An arginine projecting from a helix was the most distinctive residue of this site, its long side chain offering both a charged tip and a stretch of hydrocarbon. It sat among leucines, alanines and other arginines on a largely helical face of the target, a DUF1652 domain-containing protein from Pseudomonas.

The target sequence was: MQTYLQAKRILEDSFAPYGCRCTLEADGSMTVQLLAPNSTDVELTVPKIPRQDWNSLRAVARLALELRQTLDLAILQKDRPASAMHQKAS

The starting binder was a nanobody (VHH) of 123 residues: EVQLVESGGGVVQPGGSLRLSCAASGFDLEEYIMYWYRQAAGIERELIAAIVYGTHEIYVDSVKGRFTISRDNSENTMYLQMNSLRAEDTGLYYCARDDEDDPGSYDEDDDIWGQGTLVTVSS

I number both chains sequentially, without an antibody scheme. All structures and outcomes here were predicted rather than measured, and real binding may differ. Each variant was made from, and compared with, the best design up to that point, which I call the parent. The first parent, the starting nanobody, could not be placed on the target with any confidence.

Against the target, the Y53S variant was predicted to perform on par with the parent. The substitution traded a large aromatic side chain in CDR2 for a small hydroxyl-bearing one, but neither version had a reliable pose, so I had no contacts to compare.

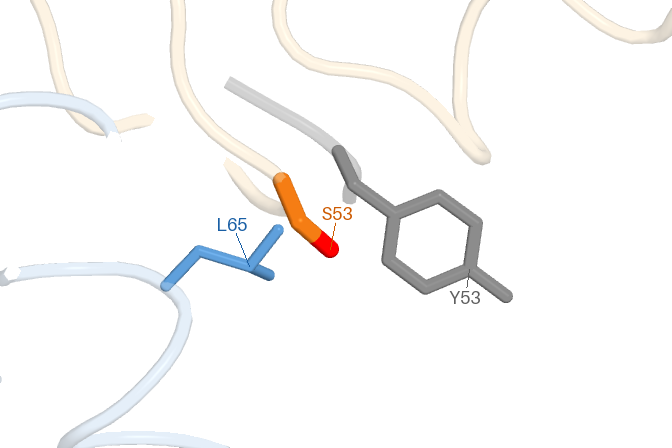
The binder's Y53S substitution is shown with target L65, with the old side chain in gray, the new one in orange and the target in blue. The close-ups each come from a single predicted structure, whose polar contacts are dashed; a bond that most other predictions lack is treated as absent in the text.

The expected outcome of I33V, in CDR1, was no real change in binding. Valine kept the β-branch and was just one carbon smaller, and the binder's placement remained uncertain.

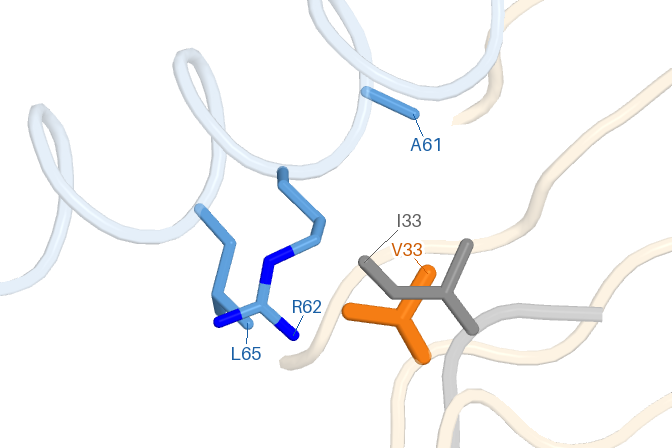
Binder I33V is shown with target A61, R62 and L65.

The E108T variant kept its predicted affinity. It took one negative charge out of a very acidic CDR3, without a clear binding mode emerging.

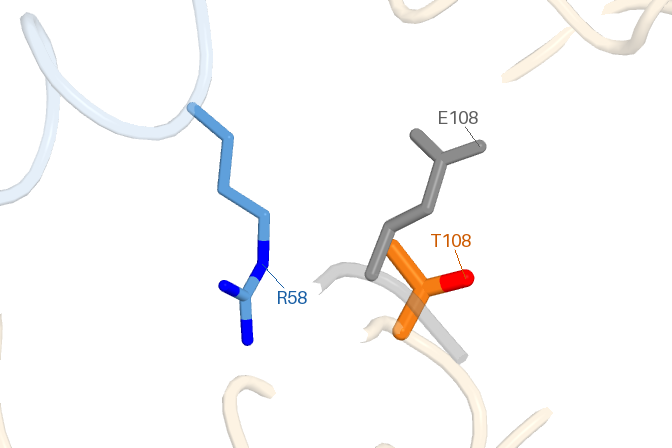
Binder E108T is shown with target R58.

With Y35D, in CDR1, computed affinity decreased relative to the parent. There were no dependable contacts to explain this, although putting a short carboxylate in place of an aromatic ring removes a good deal of packing surface.

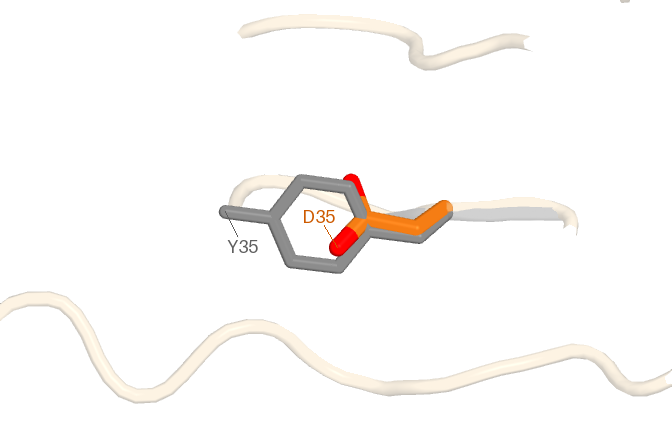
Y35D is shown with the old binder laid onto the new pose, and no target residue is near enough to be drawn.

The CDR3 substitution D98N was modelled as affinity-lowering. Asparagine has nearly the shape of aspartate but is neutral, so I suspected that the charge mattered, though neither pose was firm enough to identify a partner.

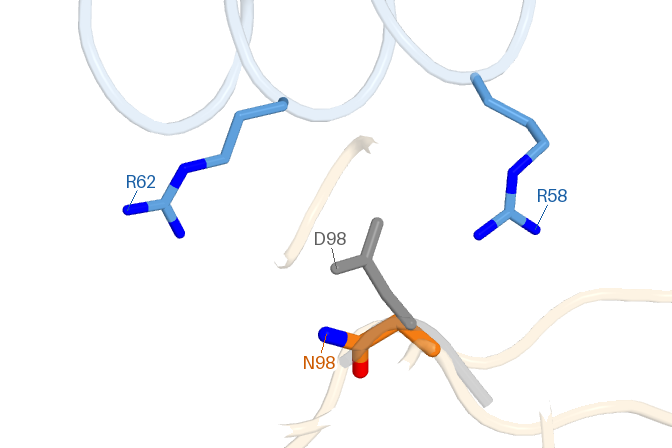
Binder D98N is shown with target R58 and R62.

If I had to sum up the prediction for Y35E in a word, it would be worse. Glutamate reaches one carbon farther than aspartate, yet it too fell short of tyrosine. With the pose still unresolved, I could not separate the cost of losing the ring from that of adding a charge.

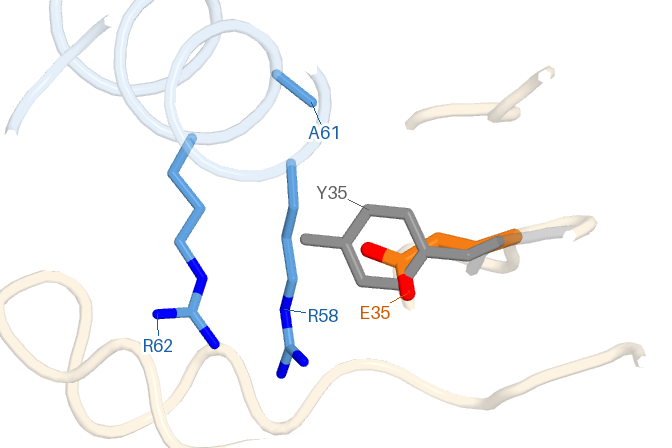
Binder Y35E is shown with target R58, A61 and R62.

The I33L variant was predicted to do about as well as the parent. Moving the branch point of this CDR1 side chain mattered as little as shortening it had, and the complex stayed poorly defined.

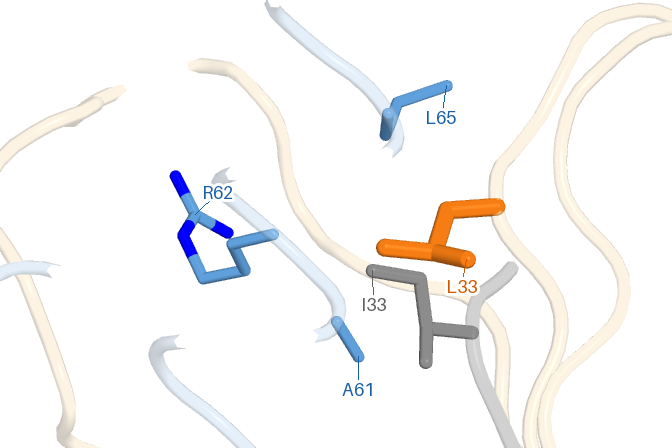
Binder I33L is shown with target A61, R62 and L65.

For I58L, in CDR2, the computed result was essentially unchanged binding. This was another exchange between hydrophobic isomers, again with no trustworthy interface to inspect.

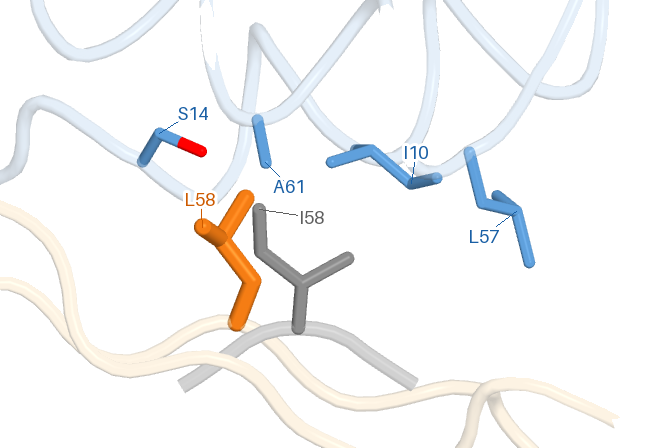
Binder I58L is shown with target I10, S14, L57 and A61.

The Y106L variant retained its modelled affinity. Replacing this CDR3 aromatic with an aliphatic side chain did not settle the binder onto the target, and the starting sequence remained the parent.

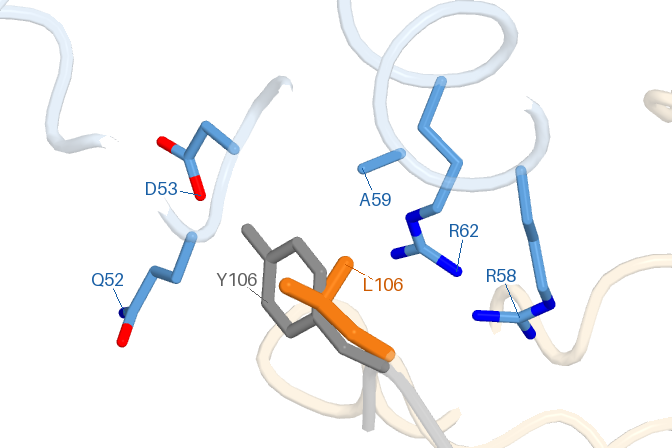
Binder Y106L is shown with target Q52, D53, R58, A59 and R62.

With Y53P, predicted affinity rose above that of the parent. The binder now took up a credible pose, with its P53 resting against target L65. Serine at this position had made no difference, so removing the tyrosine was probably not enough. More likely, proline restricted the CDR2 backbone to a useful shape while presenting a compact nonpolar ring to the leucine. Y53P was carried forward.

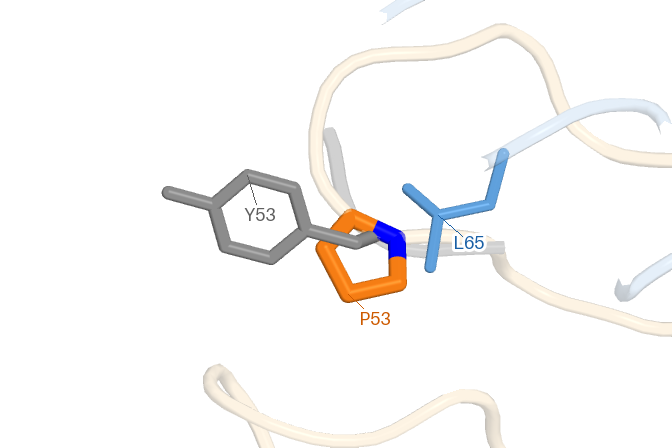
Binder Y53P is shown with target L65.

D111Y, in CDR3, came out as strongly affinity-lowering in the prediction. In the parent, binder D111 formed a salt bridge with target R58, and with tyrosine there the whole pose became unreliable. A tyrosine can lie against an arginine but cannot balance its charge, and I inferred that this ion pair helped anchor the complex. The aspartate stayed.

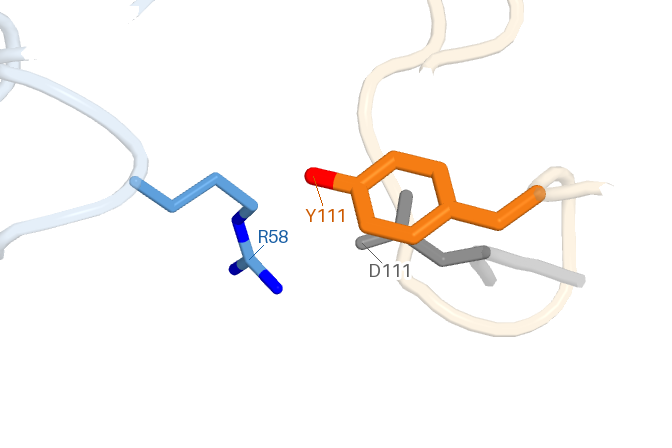
Binder D111Y is shown with target R58.

My short verdict on the prediction for T55V was much better. In CDR2, T55 had only grazed target A64 and R68, whereas V55 packed against both and against target S14. Its neighbour, binder H56, also gained a backbone-to-backbone hydrogen bond with S14, while binder V60 lost its contact with target L57.

Valine is almost the same shape as threonine, with a methyl in place of the hydroxyl. That probably let it settle against the alanine and the arginine's hydrocarbon stem without the cost of burying a polar group, bringing the two backbones close enough to pair. The variant carrying both Y53P and T55V became the parent.

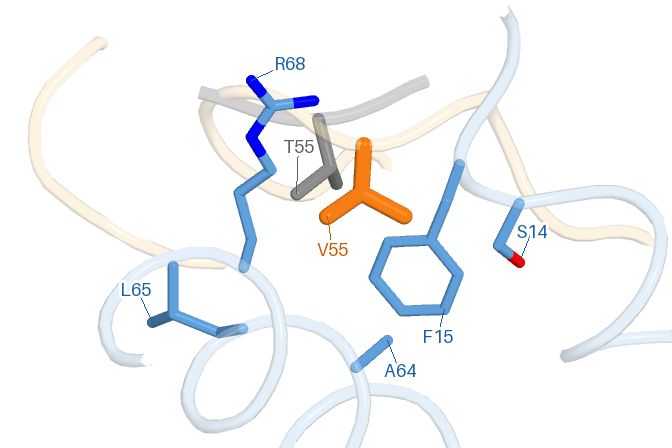
Binder T55V is shown with target S14, F15, A64, L65 and R68.

The Y35M variant was predicted to bind the target less well than the parent. Methionine still lay against target R58, as the tyrosine had, and binder Y106 even gained a contact with target R62, so the contacts alone did not explain the drop. However, two acids and now a neutral, flexible side chain had all fared worse here, which suggested that the tyrosine itself was useful, perhaps as a broad, rigid surface for the arginine.

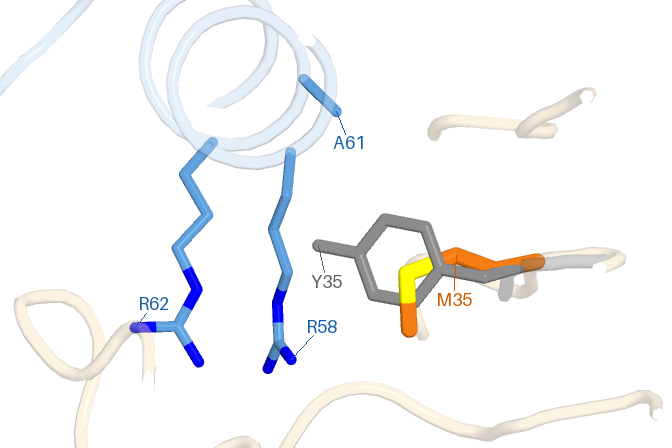
Binder Y35M is shown with target R58, A61 and R62.

I58L, made this time in the doubly substituted parent, brought no real change in expected binding. The isoleucine sat against target I10, L57 and A61, and leucine kept these and added target V60. In CDR3, binder P103 and Y106 gained backbone hydrogen bonds to target R62 and R58, respectively. The additions gave no evident benefit. This hydrophobic patch seemed to accept either isomer, and the parent kept its isoleucine.

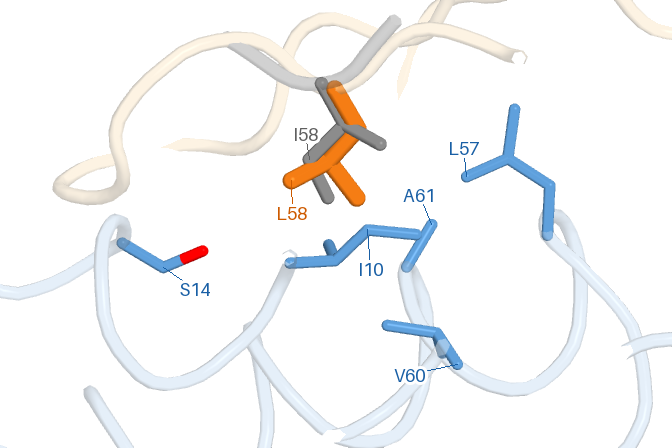
Binder I58L is shown with target I10, S14, L57, V60 and A61.

The Y106N variant held on to its predicted affinity. The tyrosine had made only glancing contact with target R58, while asparagine hydrogen-bonded to the backbone of target Q52 and packed against target A59. The backbone of binder P103 again bonded to target R62. Hydrogen bonds near an interface edge often just replace bonds to water, which may be why these brought no advantage. The substitution was not kept.

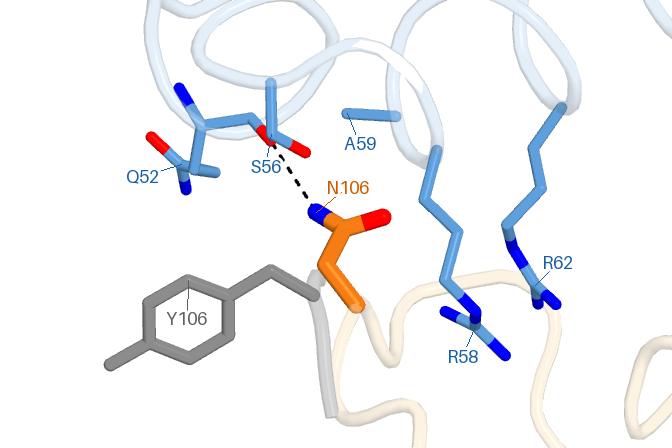
Binder Y106N is shown with target Q52, S56, R58, A59 and R62.

With E100N, computed affinity matched that of the parent, which stayed in place. Neither side chain made a lasting contact with the target. Unlike D111, this CDR3 acid had no steady arginine partner, which plausibly made its charge dispensable.

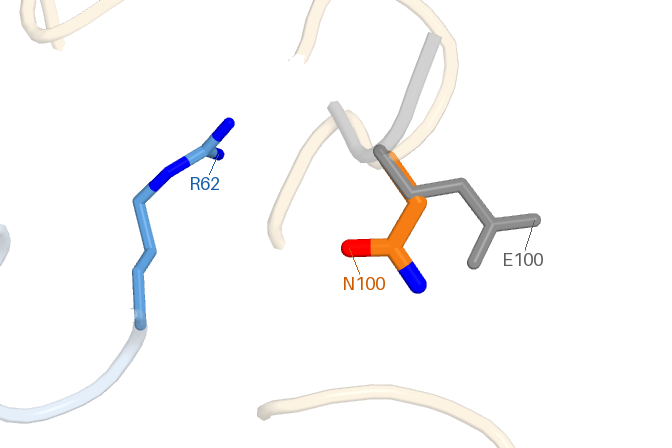
Binder E100N is shown with target R62.

S105D, also in CDR3, was modelled as affinity-preserving. The serine had just brushed target R58, and the aspartate made a hydrogen bond to target R62 through its backbone. The new carboxylate formed no salt bridge, so simply adding negative charge to the loop appeared to achieve little. It was not carried forward.

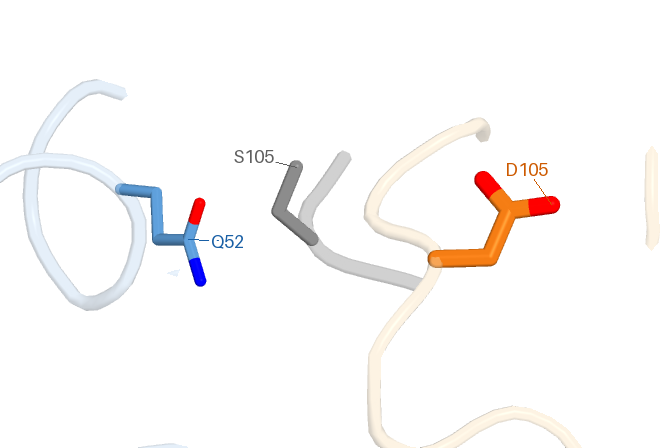
Binder S105D is shown with target Q52.

Put briefly, the prediction for V52L was far worse. In CDR2, V52 fitted against target A61 and L65. Leucine touched both and also reached target A64, but binder V55 lost its packing against target S14, A64 and R68. I read this as crowding: the longer side chain probably propped the loop away from the helix and undid the fit that had come with T55V. Valine was retained.

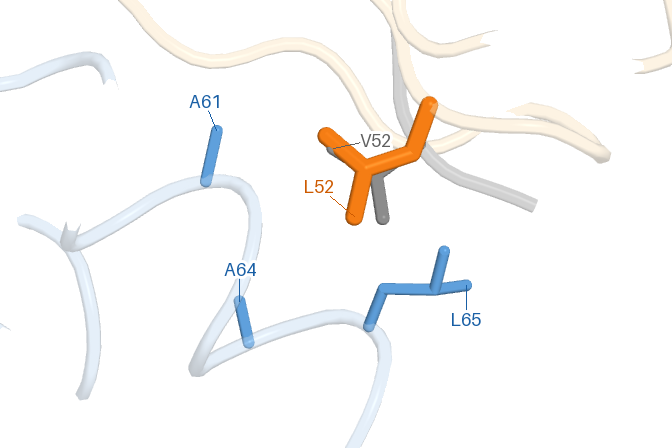
Binder V52L is shown with target A61, A64 and L65.

The G54W variant performed worse than the parent in predicted binding. Glycine had scarcely reached target R68, whereas tryptophan packed against it and made a backbone hydrogen bond to it, and the backbone of binder P103 bonded to target R62. These gains did not account for the decline. Sitting between P53 and V55, glycine may have allowed a backbone turn that a bulky residue could adopt only with strain.

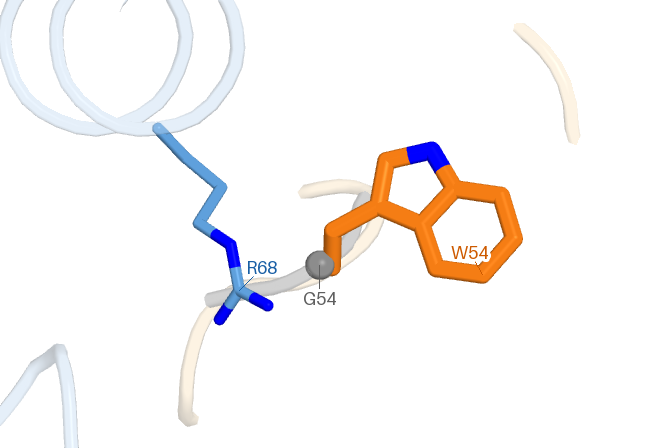
Binder G54W is shown with target R68.

The best design overall carried Y53P and T55V, and was predicted to bind far better than the starting nanobody, although confidence in its interface was only moderate.

Its sequence was: EVQLVESGGGVVQPGGSLRLSCAASGFDLEEYIMYWYRQAAGIERELIAAIVPGVHEIYVDSVKGRFTISRDNSENTMYLQMNSLRAEDTGLYYCARDDEDDPGSYDEDDDIWGQGTLVTVSS

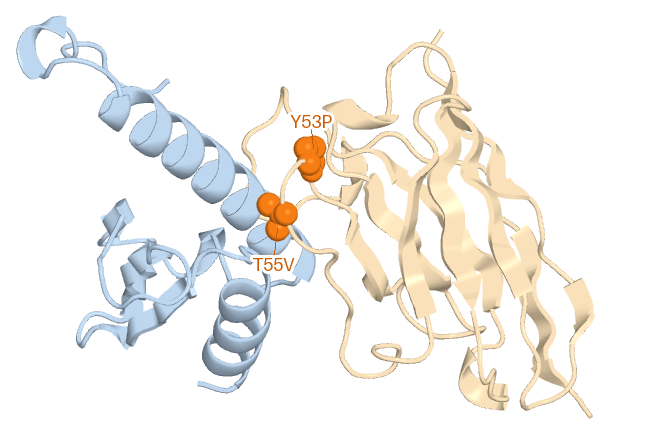
The final complex is shown with the target in pale blue, the binder in pale orange and the substituted side chains, P53 and V55, as orange spheres.

What the predictions favored against this target was, first, a compact, nonpolar CDR2 fitted closely to the helical face. Binder V52 lay against target A61 and L65, P53 against L65, and V55 against S14, A64 and R68, with glycine at binder position 54 and the H56 backbone paired with that of target S14. Medium-sized aliphatic side chains extended this surface, binder I33 over target A61, R62 and L65, and isoleucine or leucine at binder position 58 over target I10, L57 and A61.

They also favored acids placed precisely at the target's arginines, with binder D111 bridging to R58 and D98 to both R58 and R62, and a tyrosine at binder position 35 lying against R58. The framework added contacts that no variant tested: binder L47 packed against target L57 and R58, while binder D61 and K64 formed salt bridges with target R9 and D13, respectively.

Binder positions 100, 105 and 106 tolerated the changes tried, without benefit. On these predictions, the things to avoid were extra bulk at binder positions 52 and 54, a polar hydroxyl at 55, replacing Y35, and removing the charge from D98 or D111.